# Redesigning a minibinder against a bacterial MoaD/ThiS family protein

The target was a bacterial MoaD/ThiS family protein: MAIKVLIPTPLRRFTNDQASAEVDAATVGEALAALDAQFPGIQARICEPDGRIRRFVNVFVNGSDVRSLGGANAEIKDGDEIGIIPAMAGGQ

The starting binder was: SEEEFEGGVPRRYVRQLRRIYERLRREAAREGEEDSAAIFEEHLNNPRLLRAAARLYIRQLRALQ

Modelled complex:
């Protein structure tokens, strides 16, 4: 039905302390924009102004890093789960 | 060996990720990325979150092969 986005605790000040939220979207970038429409301000903590995911943040779709799936253009479907977690790739 | 696992995750990967997170938390703090630093800190202080992240870390390493 919808996309579930898991919210890390430090960002829950934007989601009224909710641990997750549901959005409708066809791509990761659309999902993050839809999340921001529900909880204004949260997208700026995940993405740069140009829409790229911030250096210290990783976004996963169903356990796969979206950067390997096309970044913001990565396609998603109903029932997918998006995780916002600390960056781990490359140790950089 | 049972010494290689922590909660079903090989302990060496948990240790590797912990070292990565400790370094990246400091970098994020230095660059003024307070929310990111807090997310690293949350994972460093919560064994369940760190192990869950380590499972993803292992999947990423396997995908690079």

Every structure and effect reported here was predicted by computation, not measured.

## Step 1: Y21F + A28R

The prediction for Y21F + A28R was a large loss in affinity. In the binder's first helix, Tyr21 had rested against target Pro86 and Met88, and Ala28 against target Phe56. The variant could not be placed reliably. Arginine may have crowded Phe56, but neither swap was tested alone.

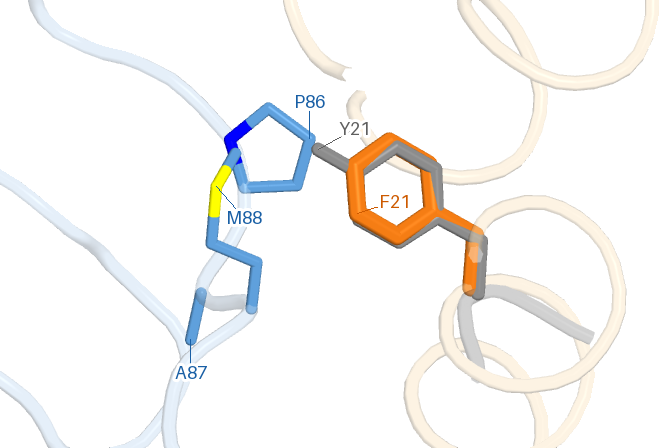
Y21F overlaid on the earlier pose near Pro86, Ala87 and Met88, with the old side chain gray, the new one orange and target residues blue. The close-ups each come from a single predicted structure, whose polar contacts are dashed; the description keeps to bonds found in a majority of the models.

## Step 2: A38I + Q60W

When A38I + Q60W was introduced into the running best, still the starting design, predicted binding weakened sharply. Binder Ala38 had touched target Pro10, while Gln60, in the third helix, had hydrogen-bonded to target Asp65 and contacted Met88. No dependable pose emerged, perhaps because of added bulk or a disrupted hydrogen bond.

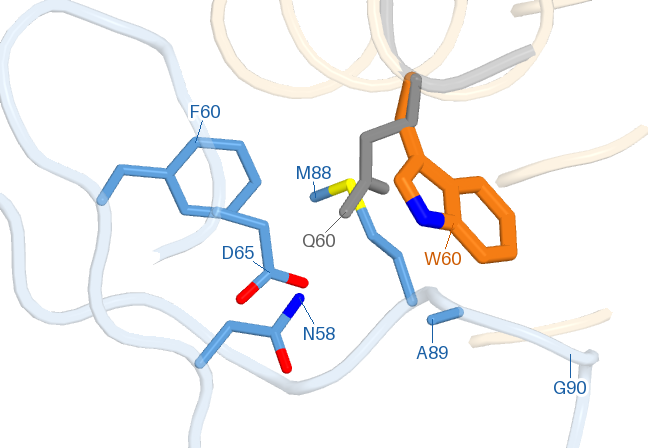
Q60W overlaid on the earlier pose near target Phe60, Asp65 and Met88.

## Step 3: D35Q

Modelling suggested that D35Q severely hindered recognition of the target. Asp35, in the binder's second helix, had formed salt bridges with target Arg13 and Arg45 and lain against Leu11. Neutral glutamine cannot pair with those charges, which may explain why no convincing complex formed.

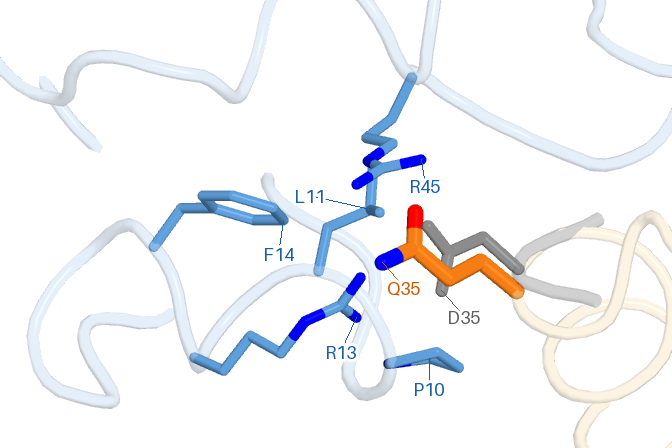
D35Q overlaid on the earlier pose near target Leu11, Arg13 and Arg45.

## Step 4: I39H + F40S

For I39H + F40S, the expected result was much lower affinity. Binder Ile39 had nestled among target Pro8, Pro10, Leu11 and Pro86, and its neighbour Phe40 had covered target Phe56, Pro86 and Ala87. The pose became uncertain, probably because polar side chains suited this hydrophobic surface poorly.

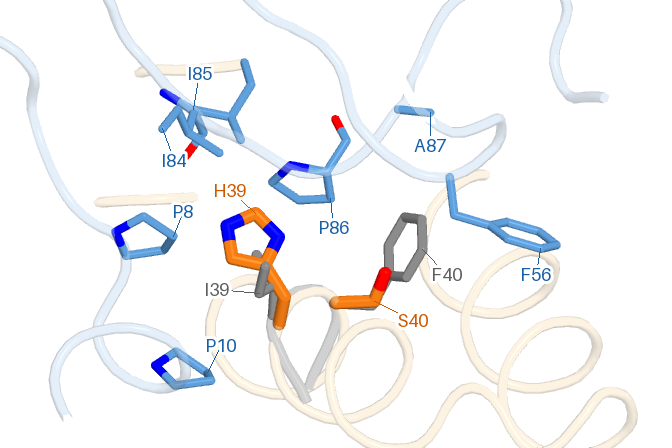
I39H + F40S overlaid on the earlier pose near target Pro8, Pro10, Phe56 and Pro86.

## Step 5: D35E

With D35E in the running best, modelled binding was far weaker. Glutamate kept the charge that had paired with target Arg13 and Arg45, yet gave no reliable pose. It is one methylene longer than aspartate, so reach apparently mattered here, as it may have for glutamine.

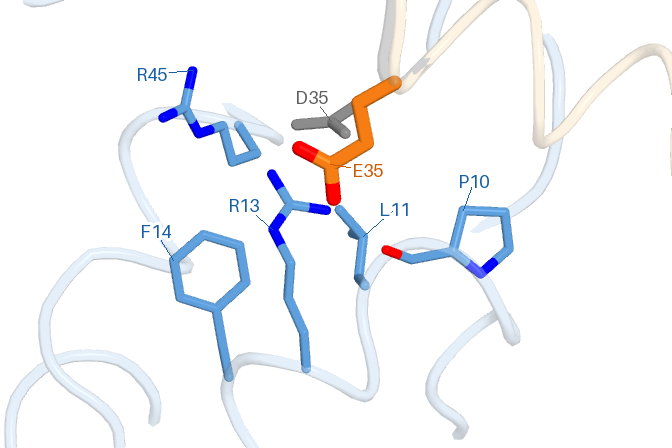
D35E overlaid on the earlier pose near target Leu11, Arg13 and Arg45.

## Step 6: E42D + H43Y

The model indicated that E42D + H43Y enhanced recognition, and the variant became the running best. In the binder's second helix, Asp42 kept a hydrogen bond to target Thr9, gave up Glu42's backbone bond and packing there, and met Pro10. Tyr43 retained histidine's contact with target Pro86 and added Ile85. The larger ring plausibly buried more nonpolar surface, although either swap could have supplied the gain.

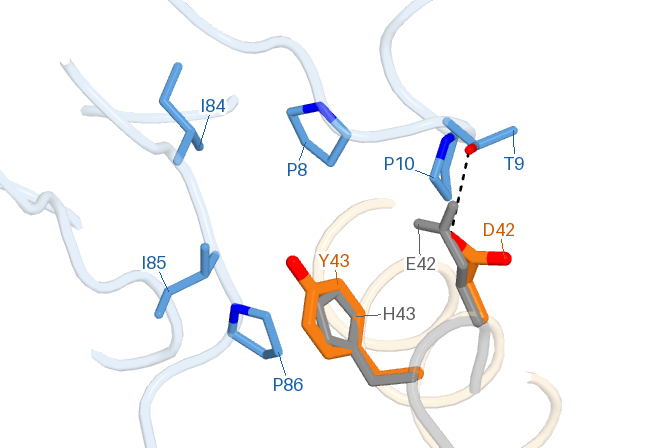
E42D + H43Y beside target Thr9, Pro10, Ile85 and Pro86.

## Step 7: Y43M + R59V

The forecast for Y43M + R59V was a loss in affinity. Binder Met43 reached target Pro86 but not Ile85, and Val59 lost Arg59's packing and backbone hydrogen bond with target Gly63. Other contacts came and went, and new hydrogen bonds from binder Tyr57 to target Asn58 and Pro86 evidently did not compensate.

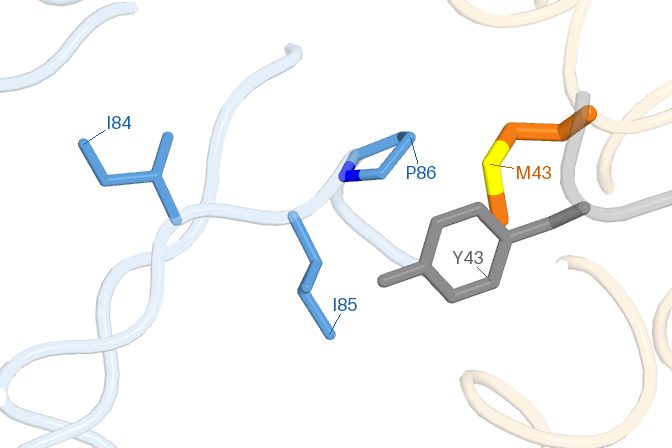
Y43M beside target Ile84, Ile85 and Pro86.

## Step 8: Y21I + A28L

Introducing Y21I + A28L greatly weakened predicted binding and left the binder's placement unresolved. In the running best, Tyr21 hydrogen-bonded to the backbone of target Pro86, which an isoleucine side chain cannot do. Leucine may also have been too large for Ala28's place against target Phe56.

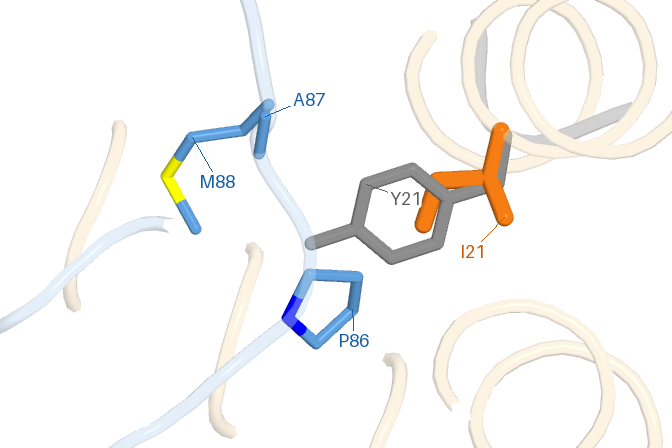
Y21I overlaid on the earlier pose near target Pro86, Ala87 and Met88.

## Step 9: D42P

Calculations suggested that D42P strongly hindered recognition. The swap removed the group that hydrogen-bonded to target Thr9, and no trustworthy pose remained. Proline also lacks a backbone amide hydrogen and may have distorted the binder's second helix.

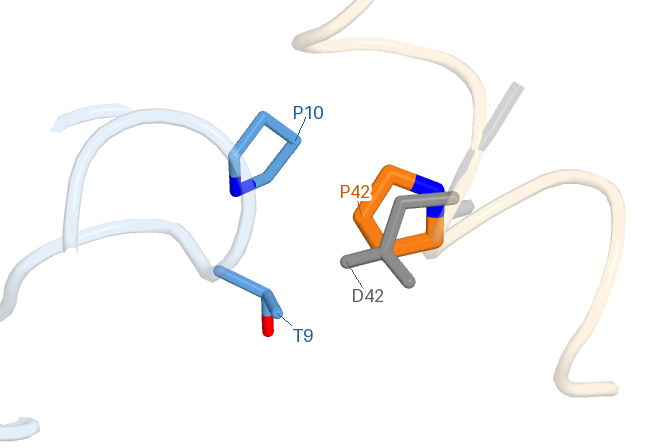
D42P overlaid on the earlier pose near target Thr9 and Pro10.

## Step 10: F40D + R59A

The computed verdict on F40D + R59A was a steep fall in affinity, with no settled binding mode. Aspartate put a charge where binder Phe40 had met nonpolar target Phe56, Pro86 and Ala87, probably a costly place to shed water. Alanine also removed the side chain that had bonded to target Gly63.

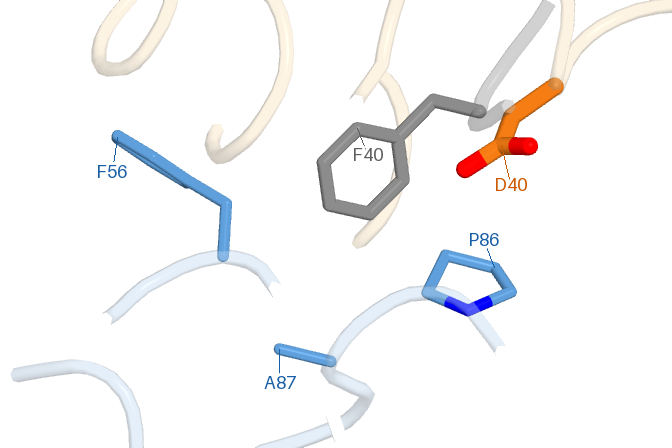
F40D overlaid on the earlier pose near target Phe56, Pro86 and Ala87.

## Step 11: E33W + I39F

When E33W + I39F was tried in the running best, modelled binding dropped steeply. Glu33, in a binder loop, had formed a salt bridge with target Arg54, which tryptophan cannot replace. Phenylalanine may have overfilled Ile39's niche among the target's prolines, but no credible pose was available to check this.

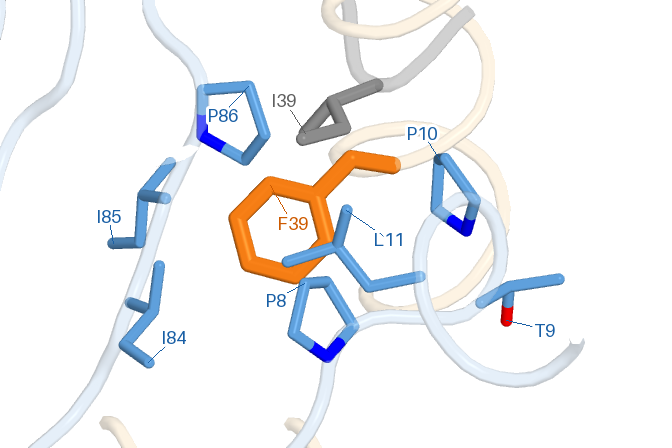
I39F beside target Pro8, Pro10, Leu11 and Pro86.

## Step 12: D35Y + S36G

Modelling implied that D35Y + S36G badly impaired recognition, leaving the complex poorly defined. Tyrosine lacked the compact charge that binder Asp35 had offered target Arg13 and Arg45. Glycine removed the Ser36 side chain beside target Phe56 and may have loosened the helix.

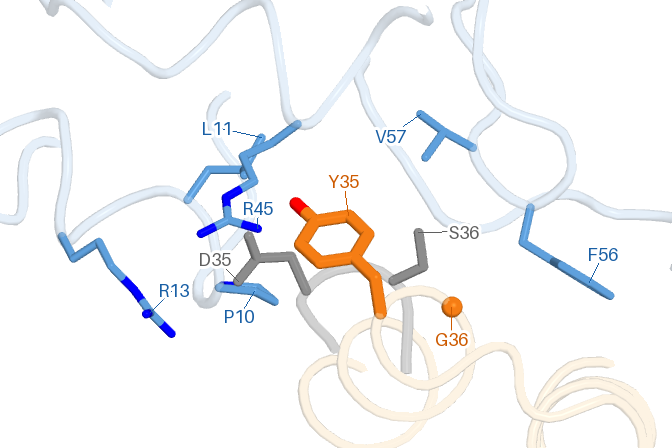
D35Y + S36G beside target Arg13, Arg45 and Phe56.

## Step 13: F40I

The prediction for F40I was a gain in affinity, and the swap joined E42D + H43Y in the running best. Binder Ile40 kept only target Pro86, letting go of Phe56 and Ala87. Elsewhere, binder Ile20 reached target Ala89, binder Tyr21 left target Met88, and binder Glu33 approached the like-charged target Glu48. These contacts did not readily explain the gain.

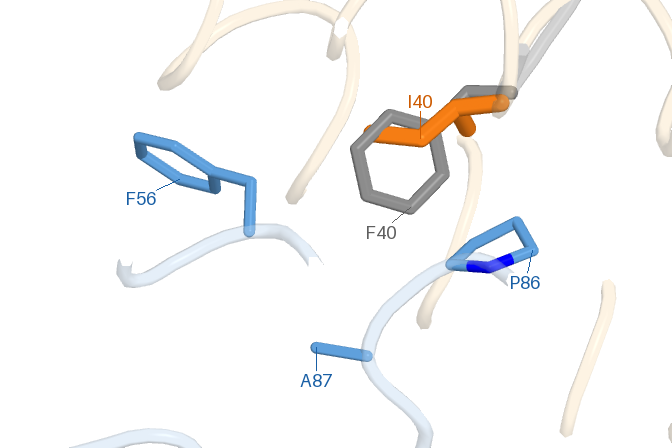
F40I beside target Phe56, Pro86 and Ala87.

## Step 14: I20R

Adding I20R left predicted binding essentially unchanged, and the swap was not kept. Ile20, in the binder's first helix, had leaned on target Ala89, whereas arginine only grazed Met88 and Gly90. The lost contact therefore seemed to contribute little.

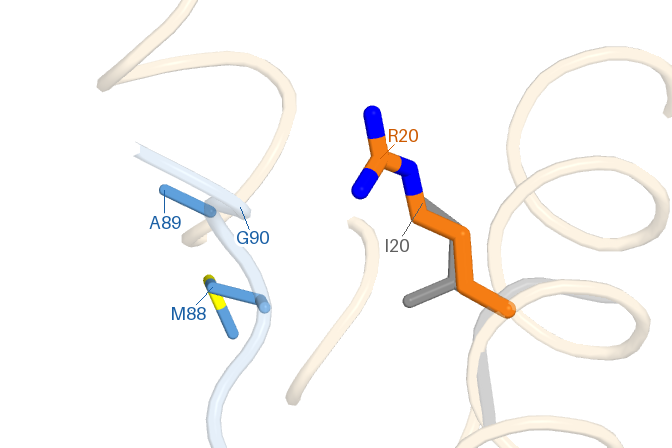
I20R beside target Met88, Ala89 and Gly90.

## Step 15: Y21F + A28L

The model suggested that Y21F + A28L hindered recognition. Binder Phe21 still touched target Pro86 but lacked the hydroxyl to bond with its backbone, and Leu28 stayed against target Phe56. The pose shifted, and despite some new contacts, binder Glu27 lost its salt bridge to target Arg55 and its packing against Phe56. Leucine's bulk may have displaced the first helix.

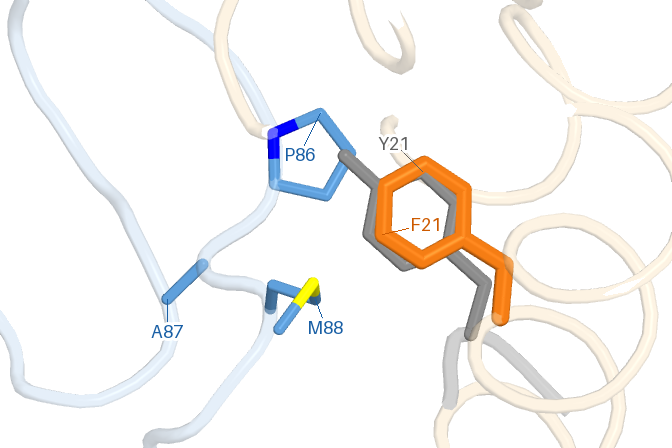
Y21F beside target Pro86, Ala87 and Met88.

## Step 16: R59K

For R59K, the expectation was no real difference in affinity, so the running best stood. Binder Arg59 by then only brushed target Asn62 and Gly63, and lysine was similarly loose against these and Ser64. Keeping the charge at such a marginal contact presumably disturbed little.

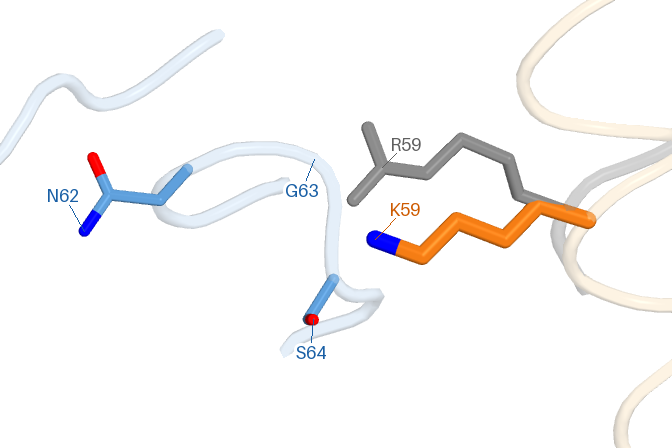
R59K beside target Asn62, Gly63 and Ser64.

## Step 17: Y21F + L24Y

When Y21F + L24Y was introduced, predicted binding improved, and both swaps were kept. Binder Phe21 lost the hydrogen bond to target Pro86 but lay against both Pro86 and Met88. In the same helix, Tyr24 preserved leucine's contacts with target Phe56 and Ala87 and extended to Met88 and Ala89. Broader aromatic coverage was a plausible cause, although neither swap was isolated.

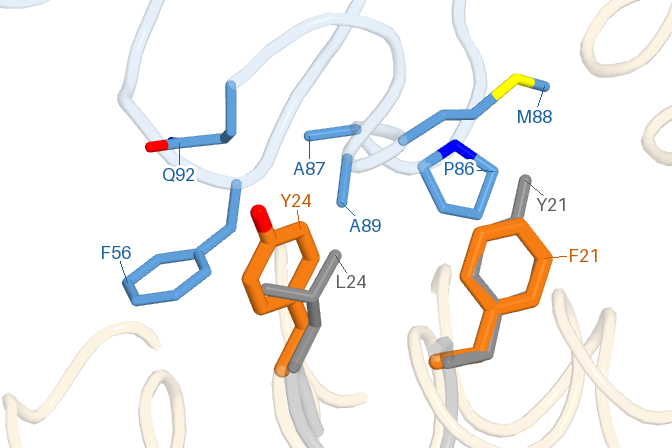
Y21F + L24Y beside target Phe56, Pro86, Ala87, Met88 and Ala89.

## What the target wants from a binder

The best design carried Y21F + L24Y + F40I + E42D + H43Y. Its interface was confidently modelled, and its predicted binding was far better than at the start.

Its sequence was: SEEEFEGGVPRRYVRQLRRIFERYRREAAREGEEDSAAIIEDYLNNPRLLRAAARLYIRQLRALQ

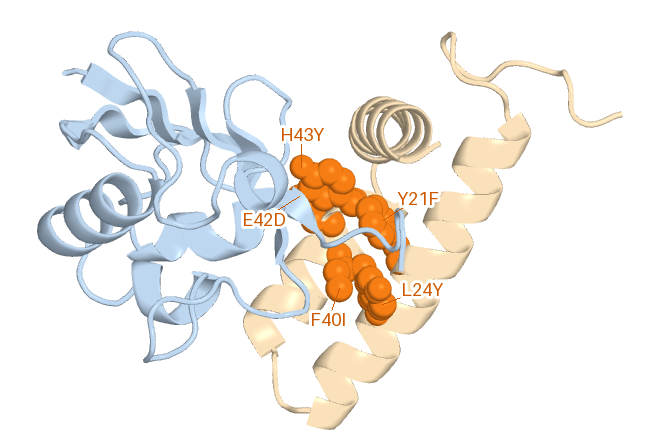
The final complex, with the target pale blue, the binder pale orange and the side chains that differ from the start as orange spheres.

The predictions favored a hydrophobic centre, with binder Ile39 among target Pro8, Pro10, Leu11 and Pro86, and isoleucine over phenylalanine at binder position 40. Around it, they favored aromatic rings at binder positions 21, 24 and 43, covering the target from Ile85 to Ala89, and aspartate at 42 beside target Pro10. Those four residues arrived in pairs, so their individual worth remained uncertain.

Acidic binder residues faced the target's arginines. The clearest preference was for Asp35 against target Arg13 and Arg45, where even glutamate fared badly. Binder Glu27 and Glu31 paired with target Arg55, and binder Glu33 with target Arg54. Binder positions 20 and 59 each tolerated a swap to a basic residue.

The predictions argued against a longer side chain at binder position 35 and proline at 42. On the weaker evidence of paired swaps, they also discouraged enlarging binder Ala28 beside target Phe56, placing rings at position 39, and putting polar or charged groups at position 40.